# Side-chain changes in an antibody Fv against a pentapeptide repeat protein

The target is a pentapeptide repeat-containing protein from an unclassified Synechococcus.

Target sequence: IEANLSQANLIWANLSGANLSGANLSGANLSGADLSRADLRGANLRGAKLGGTNLKGANLWGAKLSPGWDQFADLKGAILPDGAIHP

Starting Fv, numbered sequentially along each chain: VH: QVQLQESGPGLVKPSETLSLTCTVSGYSISSYAYWGWIRQPPGKGLEWIGSILFIGITDYNPSLKTRVTISVDTSKNQFSLKLSSVTAADTAVYYCARNPGLYSRSSGVLIEAYDIWGQGTMVTVSS VL: QSALTQPPSASGSPGQSVTISCTGTSSDIGAGYYVSWYQQHPGKAPKLMIYEDSKRPSGVPDRFSGSKSGNTASLTVSGLQAEDEADYYCSSDSNDDGLVFGGGTKLTVL

In silico complex, binder last:
Amino acid sequence: IEANLSQANLIWANLSGANLSGANLSGANLSGADLSRADLRGANLRGAKLGGTNLKGANLWGAKLSPGWDQFADLKGAILPDGAIHP
Amino acid sequence: QVQLQESGPGLVKPSETLSLTCTVSGYSISSYAYWGWIRQPPGKGLEWIGSILFIGITDYNPSLKTRVTISVDTSKNQFSLKLSSVTAADTAVYYCARNPGLYSRSSGVLIEAYDIWGQGTMVTVSS
Amino acid sequence: QSALTQPPSASGSPGQSVTISCTGTSSDIGAGYYVSWYQQHPGKAPKLMIYEDSKRPSGVPDRFSGSKSGNTASLTVSGLQAEDEADYYCSSDSNDDGLVFGGGTKLTVL
């Protein structure tokens, strides 16, 4: 799905298991959001704020992100943009 | 050896749709990669149009997004560009290219680098 | 339009070194996005010379080197040879505009 959520305020949103593949989330504020097990394949996450975001088990294969995005998010079991699984 | 080759009409009338195909040989288009289109107006620089991830998900230059469609035909090992409502400003050499999608663990981002390019095809928009 | 600024031209004599700058903003190079450099001879497709700021693809000679500091990336071509005469473009991903290129630098070998 290619939803346009650019610049959206999604602070603490519950998006667990959501299908956000190909979504435009550029500049979105996802701080504290629950994206556990979400499908984010190929999503545009450039400039998105991901502090405290739950990405456990999320699929980020091919997602486009800003440098340093992963420093404060919970990524256990996530598929990273290159297809590797985060421990 | 991986090769990319652009094909399509060299002349398009204003307001019509520019349509190009890139044929990939020596590599499966369904393999991991971003398949991109870049253009260059005569005597000017490069402009990224967009790319399609091998599983069909697109990433477009925001300035062109409303007019651009990039798609894949896996049965023909091809990907394509459609650019609607063209004007003279769309006159350019159009390149297809591969981004292998390398990932940096230190920065957490995909590396934007096009390592294999087609030869380019000139498209002129004229009445 | 180009979001990255390059000088329009550069020159040097055979055997010398030349550095080409590429200056962006806090939304692209300054955000930490990686820089790539492309060489383009007249009538030819671009060729990737540098990726990930400073890495060379196989087959690119080590006299081509890249660096980055703050908002500015640099391509240095040492030991200039006649075949280095070409146009050079930098590129970077960006927060707002996707992948952007510099305006290009024509390198002349004197």

All structures and binding effects described here are computed rather than measured.

## The light-chain loops and the surface around Lys64

Per the model, light-chain A31W + Y33I probably impairs recognition severely relative to the starting Fv, the initial baseline. Light-chain Ala31 only grazes the target's Pro67, whereas Tyr33 rests against Ser66 and Pro67 and hydrogen-bonds to the serine. The variant has no reliable bound structure, so crowding by tryptophan cannot be separated from loss of the tyrosine ring.

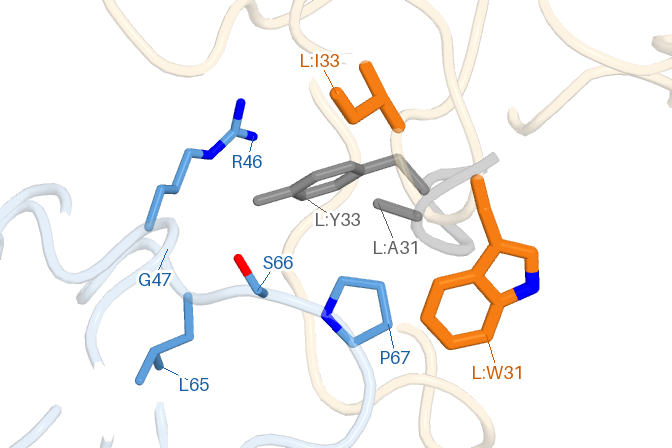
Light-chain A31W + Y33I near target Ser66 and Pro67, with old side chains gray, new ones orange and target residues blue. Each close-up shows one of several predicted models, with close polar atoms joined by dashes; the text counts only contacts that most of the models share.

Predicted affinity for the light-chain S94G + G98E variant goes down. Both positions lie in CDR-L3 and only brush the target's Arg46, before and after. The glutamate gains no salt bridge, and the contacts do not explain the decline.

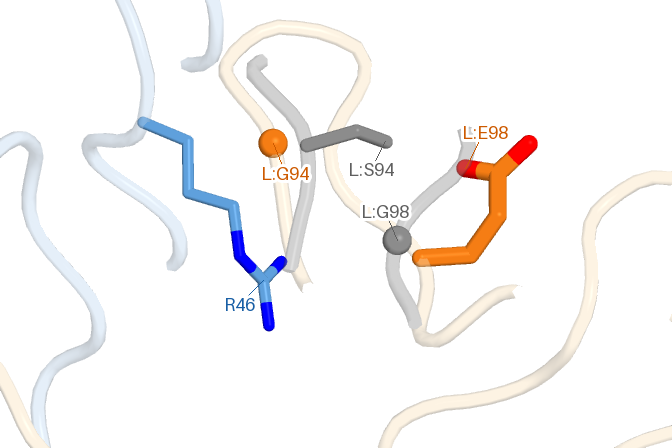
Light-chain S94G + G98E beside target Arg46.

With heavy-chain Y34E + L53R, computed affinity roughly holds, and the baseline stays. Heavy-chain Tyr34 packs against the target's Gly62 and Lys64 and hydrogen-bonds to the Gly62 backbone. Glu34 instead forms a salt bridge with Lys64, while Arg53 keeps the leucine's contact with Gly62 and takes over the hydrogen bond. The arginine also brings positive charge near Lys64, so gains and costs may cancel.

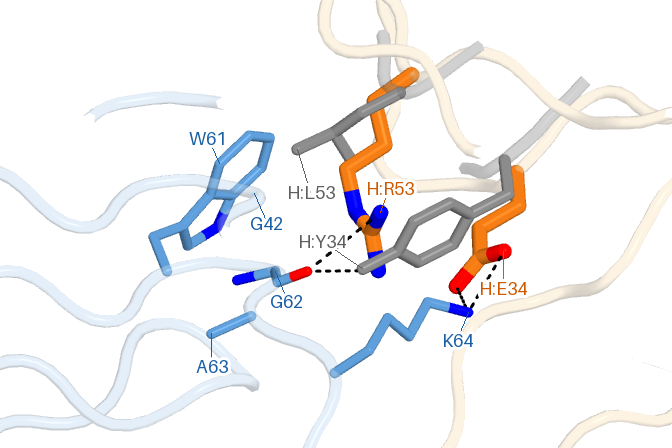
Heavy-chain Y34E + L53R near target Gly62 and Lys64.

Given heavy-chain S107R + L110I and light-chain G32W, the model would expect diminished binding. Arg107 keeps the backbone hydrogen bond to the target's Gly68 and adds packing on Pro67, which Trp32 scarcely reaches. Ile110 retains the leucine's contact with target Pro81 but loses Gly62 and Lys64. That loss may contribute, although no change is isolated.

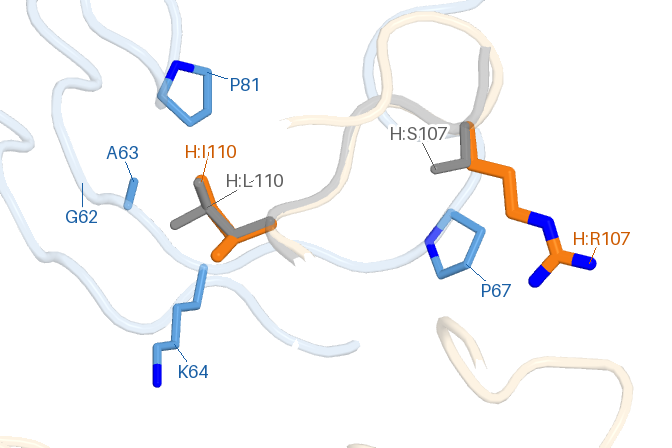
Heavy-chain S107R + L110I near target Gly62, Lys64, Pro67 and Pro81.

Consider heavy-chain Y34K + light-chain N95W, which is predicted to worsen binding greatly. No dependable complex emerges. Lysine would place a positive charge beside the target's Lys64, and tryptophan would replace a small residue that fits against target Gly47 and hydrogen-bonds to Ser66. Either could be disruptive.

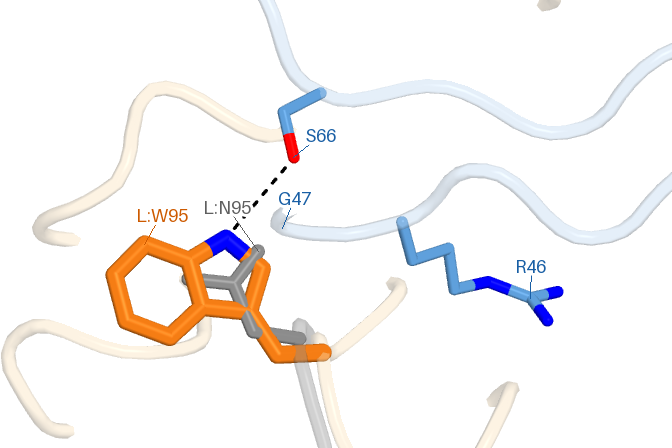
Light-chain N95W near target Gly47 and Ser66.

Per the model, light-chain N95D probably leaves recognition intact. Aspartate has nearly the shape of asparagine and preserves both the packing on target Gly47 and the hydrogen bond to Ser66. Its charge brings no evident advantage, and the starting Fv remains the baseline.

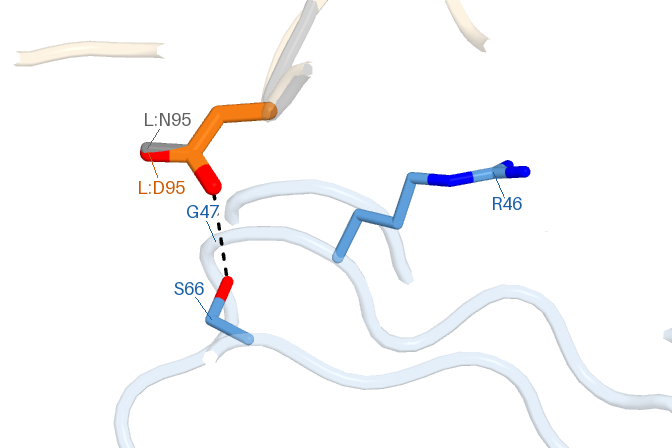
Light-chain N95D near target Arg46, Gly47 and Ser66.

## CDR-H2 and its neighbours

Predicted affinity for the heavy-chain I57F variant goes up. Ile57 lies against the target's Ser21, Arg41 and Gly42, and phenylalanine keeps these contacts while extending to Gly22. Glycines leave the backbone exposed, which plausibly suits a broad, flat ring. This design becomes the baseline.

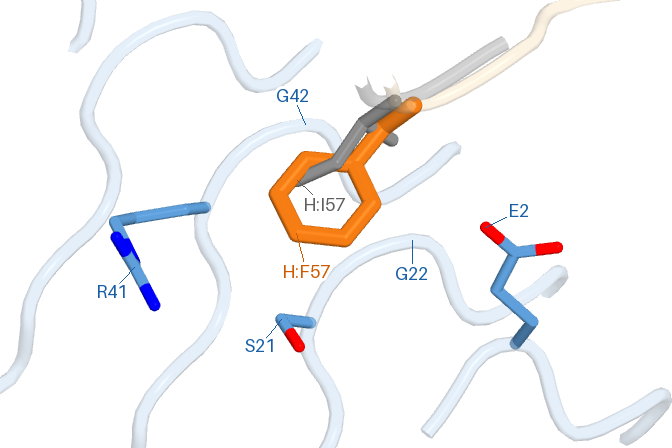
Heavy-chain I57F against target Ser21, Gly22, Arg41 and Gly42.

As a result of heavy-chain F57R, modelled affinity decreases sharply. Arginine still covers the target's Ser21, Gly22 and Gly42 and even hydrogen-bonds to Ser21, but packing on Arg41 gives way to a close approach of like charges. Heavy-chain Ile55 also loses contact with target Trp61. Repulsion and poorer packing probably outweigh the new bond, and Phe57 is retained.

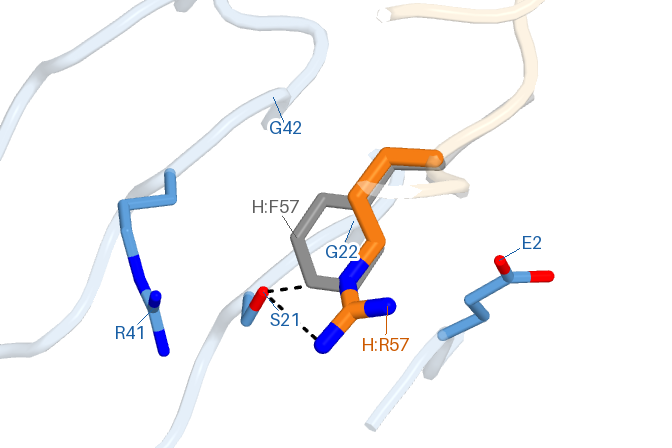
Heavy-chain F57R near target Ser21 and Arg41.

Given heavy-chain Y34I + D59W + L110T, the model would expect greatly diminished binding. In the baseline, all these positions touch the target's Lys64, and Asp59 forms salt bridges with both Lys64 and Arg46. The variant cannot be placed with confidence, but removing that charge together with the surrounding packing is a plausible cause.

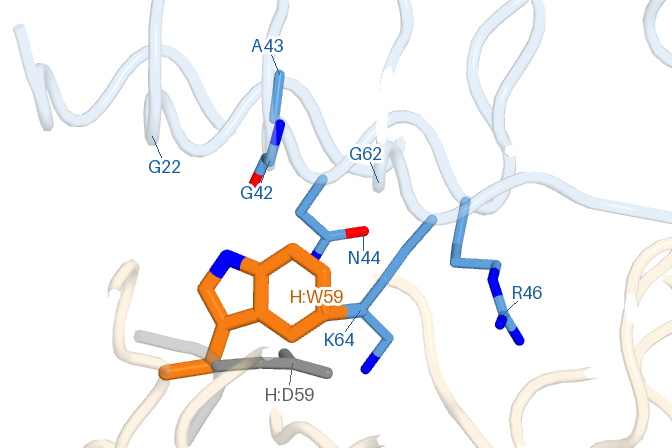
Heavy-chain D59W near target Arg46 and Lys64.

Consider heavy-chain L53H + D59Q, which markedly worsens predicted binding. His53 touches the target's Gly62 as leucine does. Neutral Gln59, however, offers only a hydrogen bond to Arg46 in place of the salt bridges to Arg46 and Lys64. The lost charge is the likelier explanation, although the histidine may share responsibility.

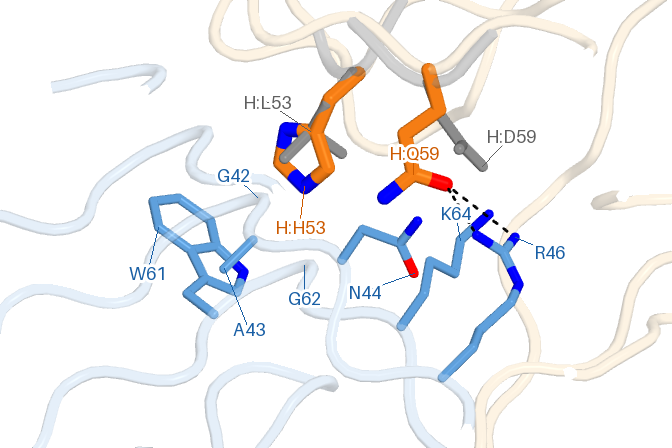
Heavy-chain L53H + D59Q near target Arg46, Gly62 and Lys64.

Per the model, heavy-chain Y34V + F57R + R105K probably impairs recognition severely, leaving I57F as the baseline. No trustworthy arrangement is obtained. F57R is already damaging alone, and valine cannot supply the tyrosine's hydrogen bond to target Gly62. Whether lysine could maintain the salt bridge from Arg105 to target Asp82 remains unknown.

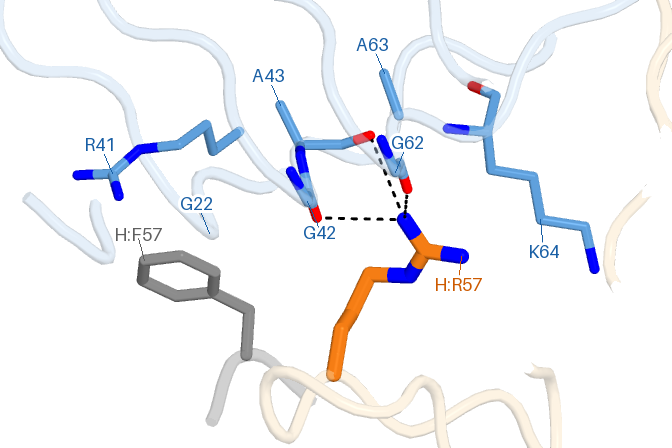
Heavy-chain F57R near target Gly22, Arg41 and Gly42.

## The surface around Pro67 and Pro81

Predicted affinity for the variant with heavy-chain Y32F + Y103L and light-chain G32D goes down. Phe32 keeps the target's Trp61 and reaches Gly62, but lacks the hydroxyl that bonds to the Pro81 backbone. Leu103 touches target Asp82 but no longer Pro81, while light-chain Asp32 only skims Ser66 and Pro67. Heavy-chain Arg105 also loses its salt bridge to Asp82, so a loosened hold on Pro81 and Asp82 may underlie the result.

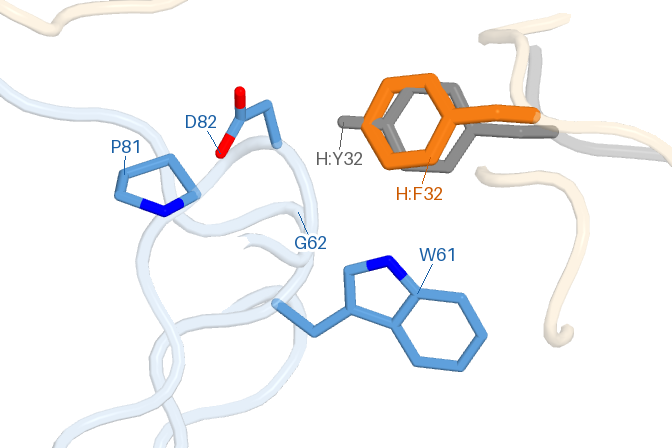
Heavy-chain Y32F near target Trp61, Gly62 and Pro81.

As a result of heavy-chain Y103F + G108M, computed affinity increases. Phe103 preserves the ring's packing on the target's Pro81 and Asp82. Met108 keeps the glycine's backbone hydrogen bond to target Trp69 and adds a flexible, nonpolar side chain against Trp69, Asp70 and Leu80. Nearby, heavy-chain Ser107 and Val109 gain contact with target Pro67 and Leu65, respectively, although Glu112 loses a salt bridge to Arg46. The added packing is a plausible source of the gain, but neither change is tested alone. Both enter the baseline.

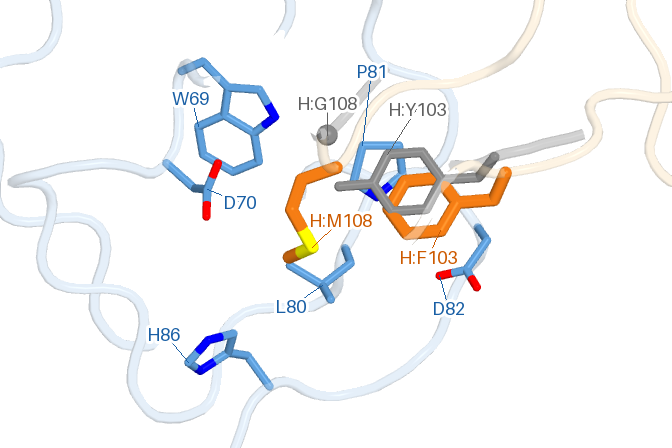
Heavy-chain Y103F + G108M near target Trp69, Asp70, Leu80, Pro81 and Asp82.

Given heavy-chain Y32F + A33G + L110I, the model would expect improved binding. Phe32 again trades the hydrogen bond to target Pro81 for packing on Gly62. Ile110 keeps Pro81 and releases Gly62, which heavy-chain Tyr34 now packs against once more. Position 33 makes no persistent target contact as either residue, though glycine might let CDR-H1 settle differently. Y32F and L110I each appear earlier in poorer designs, so their value may depend on context. The whole set is carried forward.

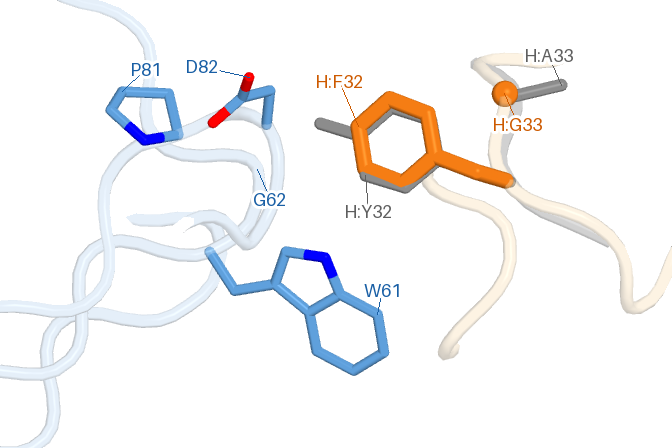
Heavy-chain Y32F + A33G near target Trp61, Gly62 and Pro81.

Consider light-chain Y33F, which tends to leave predicted binding alone. The ring still lies against the target's Ser66 and Pro67, and losing the hydrogen bond to Ser66 has little apparent cost. The ring therefore seems to matter more than the hydroxyl. The baseline keeps Tyr33.

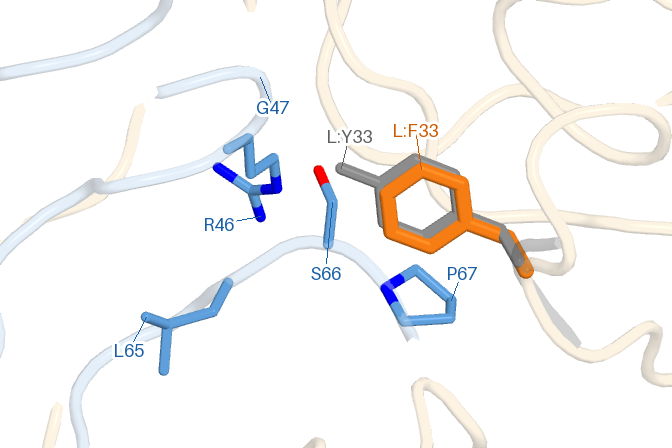
Light-chain Y33F against target Ser66 and Pro67.

## The interface as a whole

The best design carries heavy-chain Y32F + A33G + I57F + Y103F + G108M + L110I with the original light chain. It is predicted to bind far better than the starting Fv, through a confidently modelled interface.

Final sequence: VH: QVQLQESGPGLVKPSETLSLTCTVSGYSISSFGYWGWIRQPPGKGLEWIGSILFIGFTDYNPSLKTRVTISVDTSKNQFSLKLSSVTAADTAVYYCARNPGLFSRSSMVIIEAYDIWGQGTMVTVSS VL: QSALTQPPSASGSPGQSVTISCTGTSSDIGAGYYVSWYQQHPGKAPKLMIYEDSKRPSGVPDRFSGSKSGNTASLTVSGLQAEDEADYYCSSDSNDDGLVFGGGTKLTVL

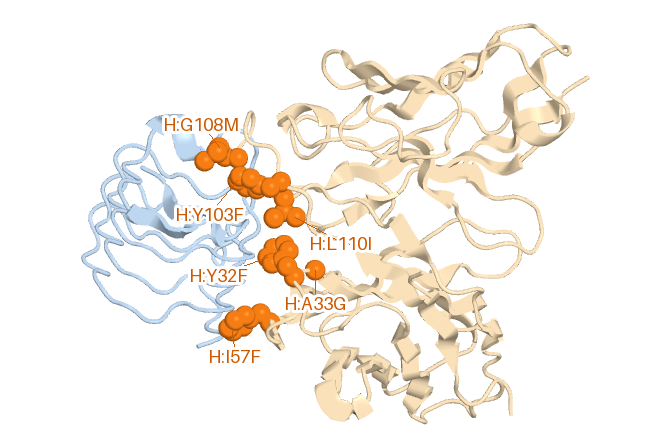
The final complex, with the target pale blue, the binder pale orange and side chains that differ from the start as orange spheres.

The predictions favor broad nonpolar packing around a charged centre. On the heavy chain, this means phenylalanine at 57 over the target's Ser21, Gly22, Arg41 and Gly42, a ring at 103 against Pro81 and Asp82, and methionine at 108 against Trp69 and Leu80. Heavy-chain Phe32, Phe54 and Ile55 cover target Trp61, while Ile110 meets Pro81. The light chain accepts tyrosine or phenylalanine at 33 and asparagine or aspartate at 95, both positions facing target Ser66.

The favored designs also keep complementary charges: heavy-chain Asp59 and Glu112 and light-chain Asp93 face the target's Arg46 and Lys64, and heavy-chain Arg105 faces Asp82. Heavy-chain position 34 is best left as tyrosine, although glutamate is tolerated alongside Arg53. The clearest thing to avoid is arginine at heavy-chain 57, beside target Arg41. On the weaker evidence of combined changes, the predictions also disfavor neutralizing heavy-chain Asp59, placing lysine or a branched aliphatic residue at heavy-chain 34, and introducing tryptophan at light-chain 31, 32 or 95.